# Exploring a minibinder for a phage gp6-like head-tail connector protein

The target is a phage gp6-like head-tail connector protein from Alphaproteobacteria.

Target sequence: MIVTVAQIKEQLNIVAEDGSDDAFLGRKLAAAQDHIERGLGFKIEAAYGGEGQDPIPPSLIEAVCQLAAHWYENREASVVGMGVNTMPFSVQDIIREYRNWSF

Starting binder sequence: MSLEEFLRIFKEIYEKYKKGEISQSRFYIALVNAYNRYRQGLAPESQEEPEGPEFTKEEAEKIEKWALKELEKLQ

A model of the two together, with the target as the first chain:
């Protein structure tokens, strides 16, 4: 995963000592990355961050973090299935940029 | 996208990558994007967007090897 639980807790203003949602946040981060990768058409860690590869773009890190935070803050909608397909417009714009990337 | 069009795109990005004009990351993404569009042309009746990414590093390497062999047939 390209975003840690510690990183998203900083965005959500959750102190490091409050681990009550760590397991939930971990699941949302994994789901958010998987969802974004489905939109991108490639695995982020297959293209970035490895030996001889470019570093993972900060925009993709932010996209995963924002989507997971979105689902965390709207967990009631996630539980009942409402908004499962919703994604912040900023995340959608990032995905579109990579989908259109060709030479 | 046709196979011929895909191979033309592949040749261009592969040559740029071998010359060092684009990084491995950029080559990989361009390859996967082009291959996805080629795949969609094989099944144009599909009304859904392609399923999420199944392109691991190993799958991308298989696509690259296949494309190189197809180019040899045209040269």
């Amino acid at each position: 995963m390209i975003v840690t639980v510690a990183q998203i807790k900083e965005q959500l203003n959750i102190v490091a000592e409050d681990g009550s949602d760590d397991a939930f946040l971990g699941r949302k981060l994994a789901a958010a990355q998987d969802h974004i990768e489905r939109g991108l058409g490639f695995k982020i860690e297959a293209a970035y961050g490895g030996e001889g590869q470019d570093p993972i773009p900060p925009s993709l890190i932010e996209a995963v973090c924002q989507l997971a935070a979105h689902w965390y803050e709207n967990r009631e909608a996630s539980v009942v299935g409402m908004g499962v397909n919703t994604m912040p417009f900023s995340v959608q714009d990032i995905i579109r940029e990579y989908r259109n990337w060709s030479f | 996208m046709s196979l011929e069009e895909f191979l033309r795109i592949f040749k261009e990005i592969y040559e740029k990558y071998k010359k060092g004009e684009i990084s491995q990351s950029r080559f990989y993404i361009a390859l996967v994007n082009a291959y996805n569009r080629y795949r969609q042309g094989l099944a144009p009746e599909s009304q859904e967007e392609p399923e999420g990414p199944e392109f691991t590093k190993e799958e991308a390497e298989k696509i690259e090897k296949w494309a190189l062999k197809e180019l040899e047939k045209l040269q």

All structures and binding effects described here are predicted by computation, not measured in a laboratory.

## Step 1: E51W

The binder's Glu51 sits in a loop, without lasting target contact. Does E51W strengthen binding over the starting design, our first reference?

Prediction: No, binding gets weaker. The variant cannot be placed reliably on the target, and the contacts do not explain why. The reference stays.

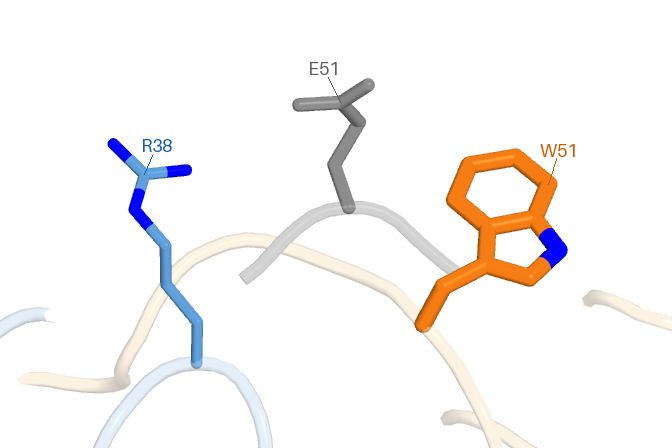
E51W overlaid on the reference pose near target Arg38, with the old side chain gray, the new one orange and the target blue. Dashes in these pictures mark polar contacts in a single prediction; the text follows the consensus of the predictions, so the two can differ.

## Step 2: A30K

Ala30, in the binder's second helix, rests against target Phe103. Which way does affinity move with A30K?

Prediction: Downward, so alanine stays. No dependable binding position emerges. A long, charged lysine probably fits poorly where a methyl group meets an aromatic ring.

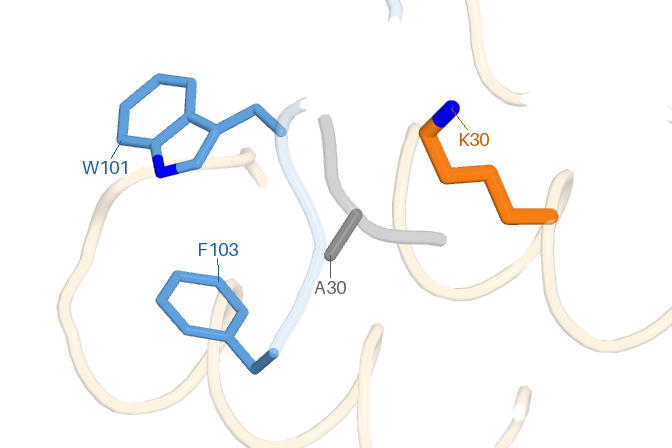
A30K overlaid on the reference pose, with target Trp101 and Phe103.

## Step 3: R26N

Binder Arg26, one helical turn earlier, also lies against target Phe103. True or false: R26N strengthens binding?

Prediction: False; binding weakens, and arginine is retained. The variant's placement is uncertain. Asparagine is shorter and neutral, so the loss of reach or charge may matter.

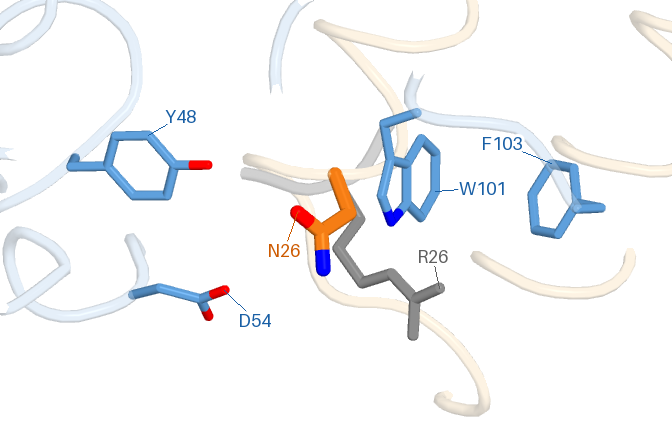
R26N with target Tyr48, Asp54, Trp101 and Phe103.

## Step 4: Y28L

Tyr28, in the binder's second helix, covers target Phe42, Ala46 and Ala47. Does Y28L strengthen binding?

Prediction: No, binding gets weaker, and the reference stands. No convincing complex forms in the model. Leucine keeps a nonpolar surface but lacks the ring and hydroxyl, which may matter in this particular sequence.

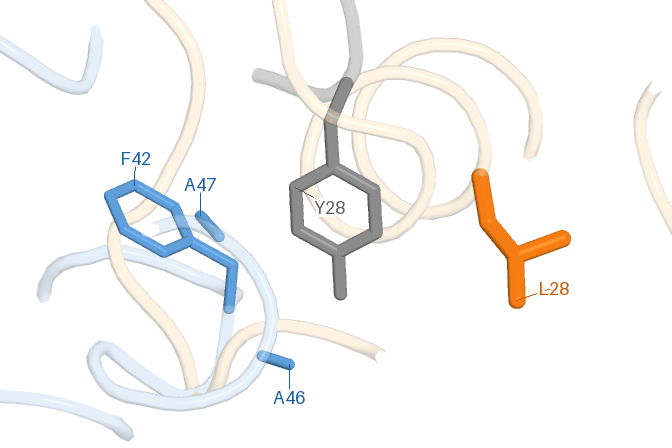
Y28L overlaid on the reference pose, with target Phe42, Ala46 and Ala47.

## Step 5: I29V, F55Y and K57L

The binder's second-helix Ile29 contacts target Phe42, Ala47, Tyr48 and Trp101. Its loop residue Phe55 grazes target Gly41, Lys43 and Ala46, and its third-helix Lys57 just reaches that same alanine. Where does affinity go with I29V, F55Y and K57L?

Prediction: Upward, and this variant becomes the reference. The binder shifts, putting Val29 against target Phe42, Tyr55 against target Ala46 and Ala47, and Leu57 lightly against target Gln53.

Binder Tyr28 loses its contacts, while binder Arg26 gains a salt bridge to target Glu97, a hydrogen bond to that residue's backbone and packing against target Tyr98. The new seating may explain the gain, but no single replacement can take the credit.

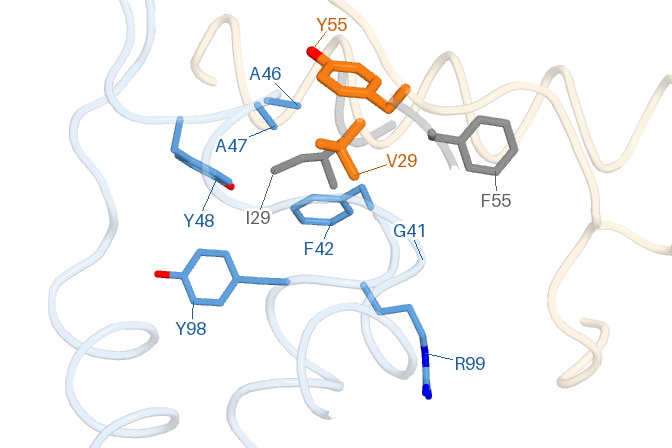
I29V and F55Y with target residues including Phe42, Ala46, Ala47 and Tyr48.

## Step 6: Y28L

Binder Tyr28 now has no persistent target contact. True or false: Y28L strengthens binding in this setting?

Prediction: False; binding weakens, so tyrosine stays. Leucine makes no lasting contact either, leaving the decline unexplained at the interface.

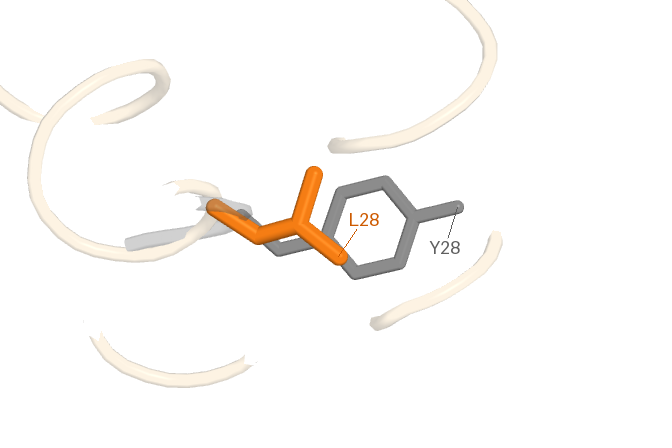
Y28L, with no target residue close enough to draw.

## Step 7: I9F, R26L and Y55L

The binder's first-helix Ile9 lacks stable target contact. Its Arg26 engages target Glu97 and Tyr98, and its Tyr55 meets target Ala46 and Ala47. Do I9F, R26L and Y55L strengthen binding?

Prediction: No, binding gets much weaker, and all three are discarded. The model finds no reliable arrangement. Leucine cannot reproduce arginine's salt bridge or side-chain hydrogen bond, a plausible cost, though the other replacements may contribute.

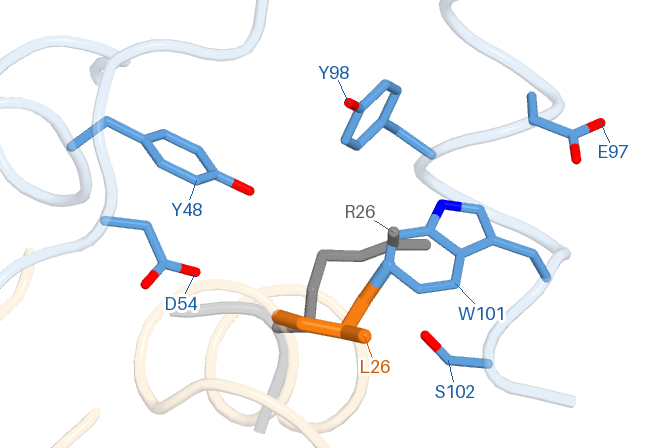
R26L with target residues including Glu97, Tyr98 and Trp101.

## Step 8: K16V, S25M and V29W

The binder's first-helix Lys16 has no regular target partner. In its second helix, Ser25 hydrogen-bonds to the backbone of target Ala47 and Asp54 and nestles against target Tyr48 and Asp54. Binder Val29 touches target Phe42. Which way does affinity move with K16V, S25M and V29W?

Prediction: Sharply downward, leaving the reference unchanged. The variant has no trustworthy placement. Methionine removes serine's hydroxyl, and both methionine and tryptophan may crowd the contact face, but their effects cannot be separated.

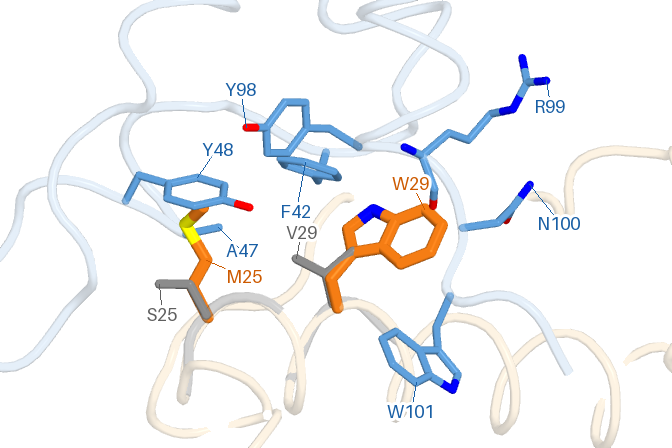
V29W and S25M overlaid on the reference pose, with target residues including Phe42, Ala47, Tyr48 and Trp101.

## Step 9: R26Y

Binder Arg26 still pairs with target Glu97 and leans on target Tyr98. True or false: R26Y strengthens binding?

Prediction: False; binding gets far weaker, and arginine stays. No clear bound position is found. Tyrosine supplies bulk without positive charge, so, together with the asparagine and leucine variants, this suggests that arginine's combination of length and charge matters.

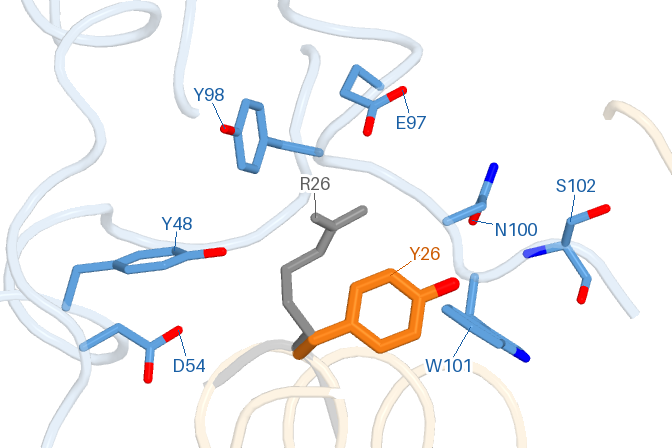
R26Y overlaid on the reference pose, with target residues including Asp54, Glu97 and Tyr98.

## Step 10: E54A

The binder's loop residue Glu54 only brushes target Lys43. Does E54A strengthen binding?

Prediction: Yes, binding strengthens, and E54A joins the reference. Ala54 settles against target Glu37, Phe42 and Lys43. A small, neutral side chain probably lets the loop approach without being repelled by that target glutamate.

Binder Gln24 gains a hydrogen bond to target Gln53, while binder Tyr28 and Val29 reach target Phe42 and Leu40, respectively. Binder Tyr55 leaves target Ala46, and binder Arg26 loses its salt bridge and its packing against target Tyr98, so that bridge appears dispensable here.

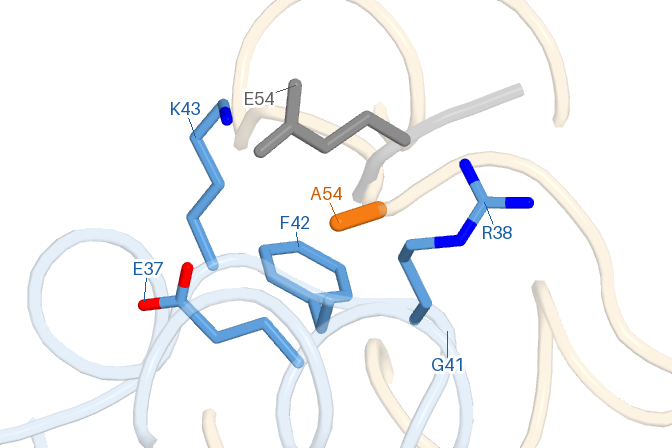
E54A, with the earlier binder overlaid on the new pose beside target Glu37, Arg38, Gly41, Phe42 and Lys43.

## Step 11: S23T, Y28L and P50F

In the binder's loops, Ser23 hydrogen-bonds to target Asp54 and Pro50 makes no sustained contact. Binder Tyr28 rests on target Phe42. Where does affinity go with S23T, Y28L and P50F?

Prediction: Strongly upward, and all three enter the reference. Thr23 keeps the hydrogen bond and adds packing against target Asp54. Leu28 meets target Ala47, and Phe50 lies against target Arg99, whose long, positive side chain suits an aromatic partner.

Binder Asn33 and Arg37 gain hydrogen bonds to the backbone of target Tyr98 and Arg99, respectively, and binder Val29 reaches target Tyr48. Binder Met1, Lys16 and Arg26 lose contacts with target Trp101, Phe103 and Glu97, respectively. Y28L was unfavorable alone, so its companions may either outweigh its cost or give it a more suitable setting.

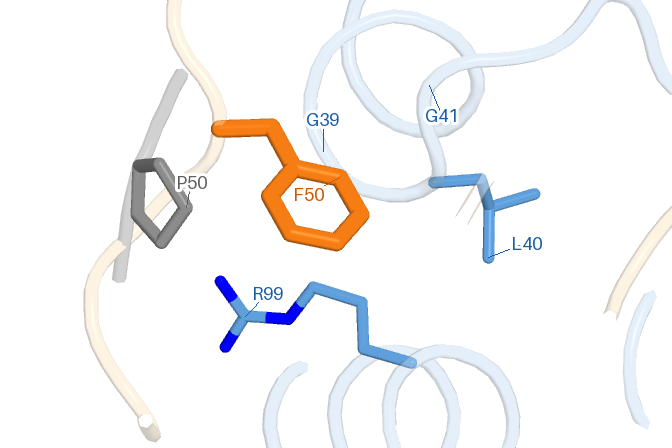
P50F with target Gly39, Leu40, Gly41 and Arg99.

## Step 12: I13M, N33M and Y55W

The binder's first-helix Ile13 touches target Phe103. Its second-helix Asn33 hydrogen-bonds to the backbone of target Tyr98, Arg99 and Trp101, also resting against that arginine. Its Tyr55 pairs backbone to backbone with target Gly41 and Lys43. True or false: I13M, N33M and Y55W strengthen binding?

Prediction: False; binding is essentially unchanged, and the reference stays. Met13 still touches target Phe103. Met33 loses the hydrogen bonds but lies against target Phe42 and Arg99. Trp55 keeps the backbone pairing and adds target Phe42, while binder Thr56 meets target Lys43. Added packing may offset the lost polar contacts.

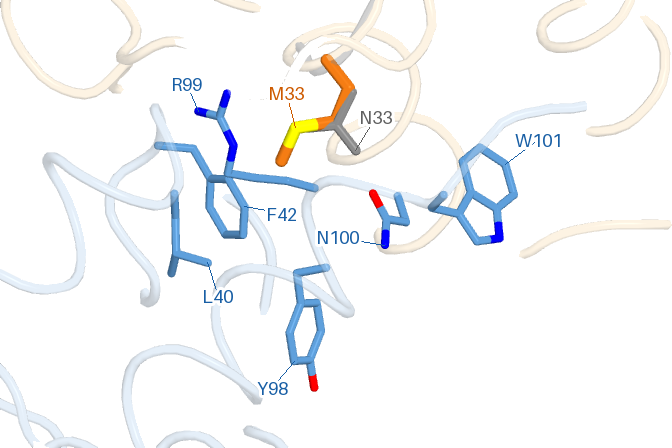
N33M with target residues including Phe42, Tyr98, Arg99 and Trp101.

## Step 13: S25A, V29I and Q47Y

Binder Ser25 bonds to the backbone of target Ala47 and Asp54, and binder Val29 contacts target Phe42, Tyr48 and Trp101. The binder's loop residue Gln47 hydrogen-bonds to target Asn100. Do S25A, V29I and Q47Y strengthen binding?

Prediction: No, binding gets much weaker, and none is kept. Ala25 touches target Ala47 and Tyr48 without hydrogen bonds, Ile29 retains only target Phe42, and Tyr47 skims target Arg99 and Asn100. The binder shifts, and its Thr23 and Gln24 release target Asp54 and Gln53. Losing this polar network probably hurts, though the responsible replacement is unclear.

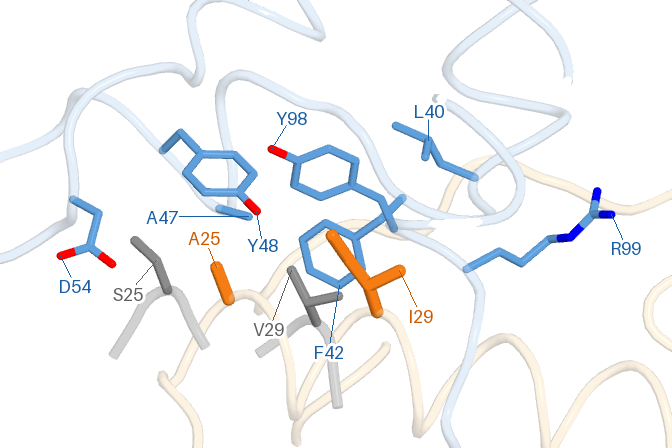
V29I and S25A with target residues including Phe42, Ala47, Tyr48 and Asp54.

## Step 14: I9V

Binder Ile9 has no consistent contact with the target. Which way does affinity move with I9V?

Prediction: Nowhere; it stays about the same, and isoleucine remains. Valine also finds no lasting partner, so this small nonpolar trim probably leaves the interface undisturbed.

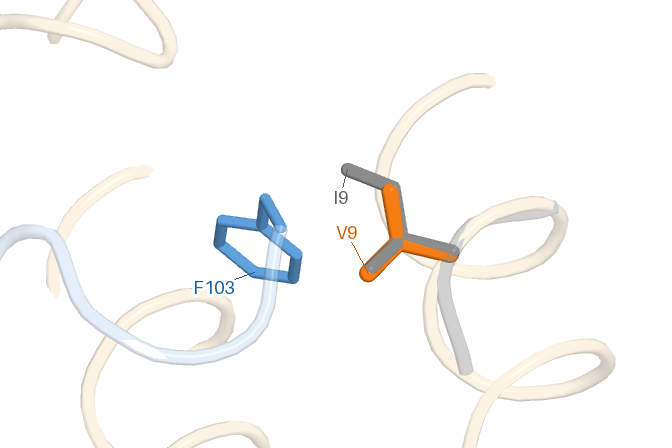
I9V with target Phe103.

## Step 15: I13V, S25F and F50L

Binder Ile13 and Phe50 lie against target Phe103 and Arg99, respectively, while binder Ser25 bonds to the backbone of target Ala47 and Asp54. True or false: I13V, S25F and F50L strengthen binding?

Prediction: False; binding gets far weaker, and the reference holds. The complex cannot be modelled with confidence. Phenylalanine lacks serine's hydroxyl and may not fit its space, while the other replacements could reduce packing.

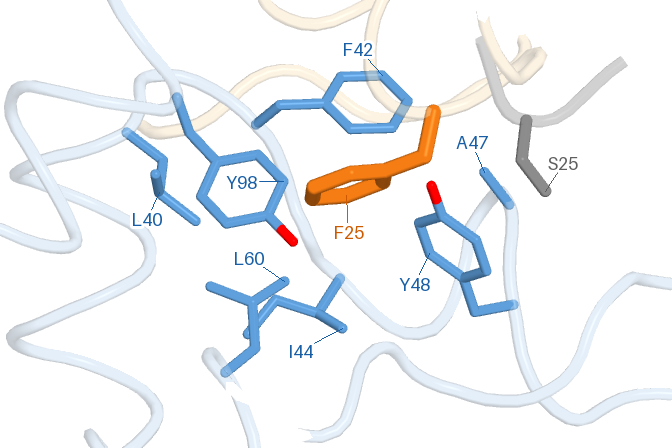
S25F with target residues including Phe42, Ile44, Ala47 and Tyr48.

## Step 16: Q24K

Gln24, at the start of the binder's second helix, hydrogen-bonds to target Gln53. Does Q24K strengthen binding?

Prediction: No, binding gets weaker, so glutamine stays. Lysine lies against target Gly52 and Gln53 without that bond. Farther along, binder Asn33 loses its bond to target Tyr98 and its packing against target Arg99, and binder Arg37 loses its bond to the latter. Glutamine's amide may help hold the helix in position.

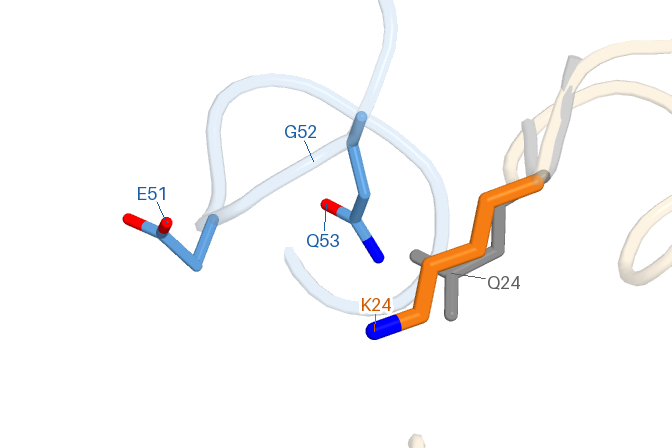
Q24K with target Glu51, Gly52 and Gln53.

## Step 17: N36Q

Asn36, in the binder's second helix, only just reaches target Gly41. Where does affinity go with N36Q?

Prediction: It stays roughly where it is, as does the reference. The longer glutamine rests against target Gly41 and hydrogen-bonds to its backbone. Binder Phe50 gains contact with that glycine while binder Val32 loses it. The new bond may do little more than replace one with water.

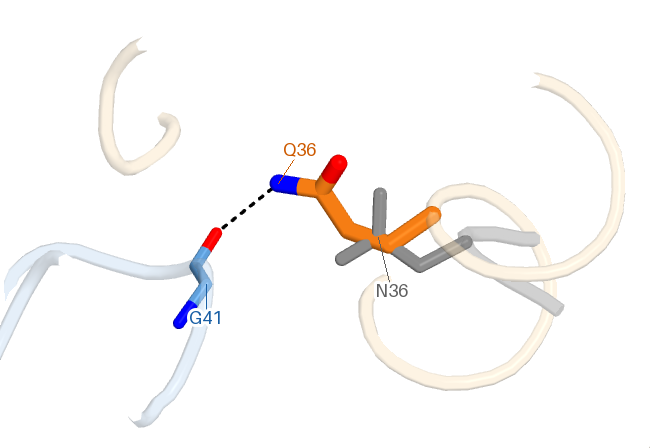
N36Q with target Gly41.

## The resulting design

The best design comes from step 11 and carries S23T, Y28L, I29V, P50F, E54A, F55Y and K57L. It is predicted to bind far better than the start, with a confidently modelled interface.

Final binder sequence: MSLEEFLRIFKEIYEKYKKGEITQSRFLVALVNAYNRYRQGLAPESQEEFEGPAYTLEEAEKIEKWALKELEKLQ

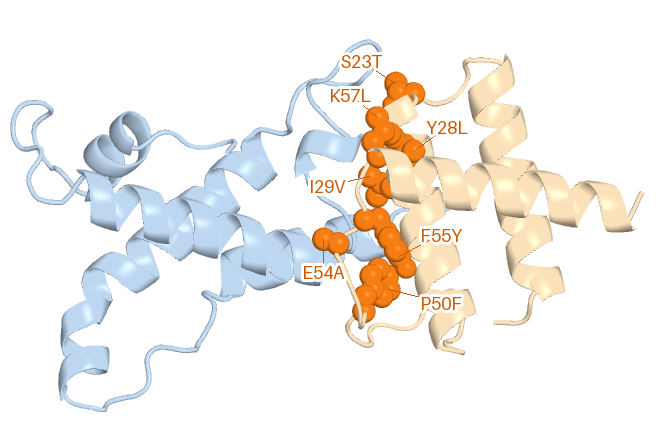
The whole final complex, with the target pale blue, the binder pale orange and side chains that differ from the start as orange spheres.

## What does this target want from a binder?

The predictions favor a helix with compact side chains facing the target's aromatic residues: binder Val29 against target Phe42, Tyr48 and Trp101, and binder Ala30, alongside first-helix Ile13, against target Phe103.

They also favor hydrogen bonds at both ends of that patch. Binder Thr23, Gln24 and Ser25 offer hydroxyls and an amide to target Ala47, Gln53 and Asp54. Binder Asn33 and Arg37 hold the backbone around target Arg99, although methionine at position 33 is tolerated in combination. In the binder's long loop, the favored design has aromatic Phe50 against target Arg99, small, neutral Ala54 beside target Glu37, and backbone pairing from position 55.

The predictions argue against lysine at binder positions 24 or 30, tryptophan at 51, and replacing binder Arg26. Every variant that replaces binder Ser25 or enlarges binder Val29 also fares much worse, though always alongside other changes. Leucine at position 28 is favored only as part of a combination.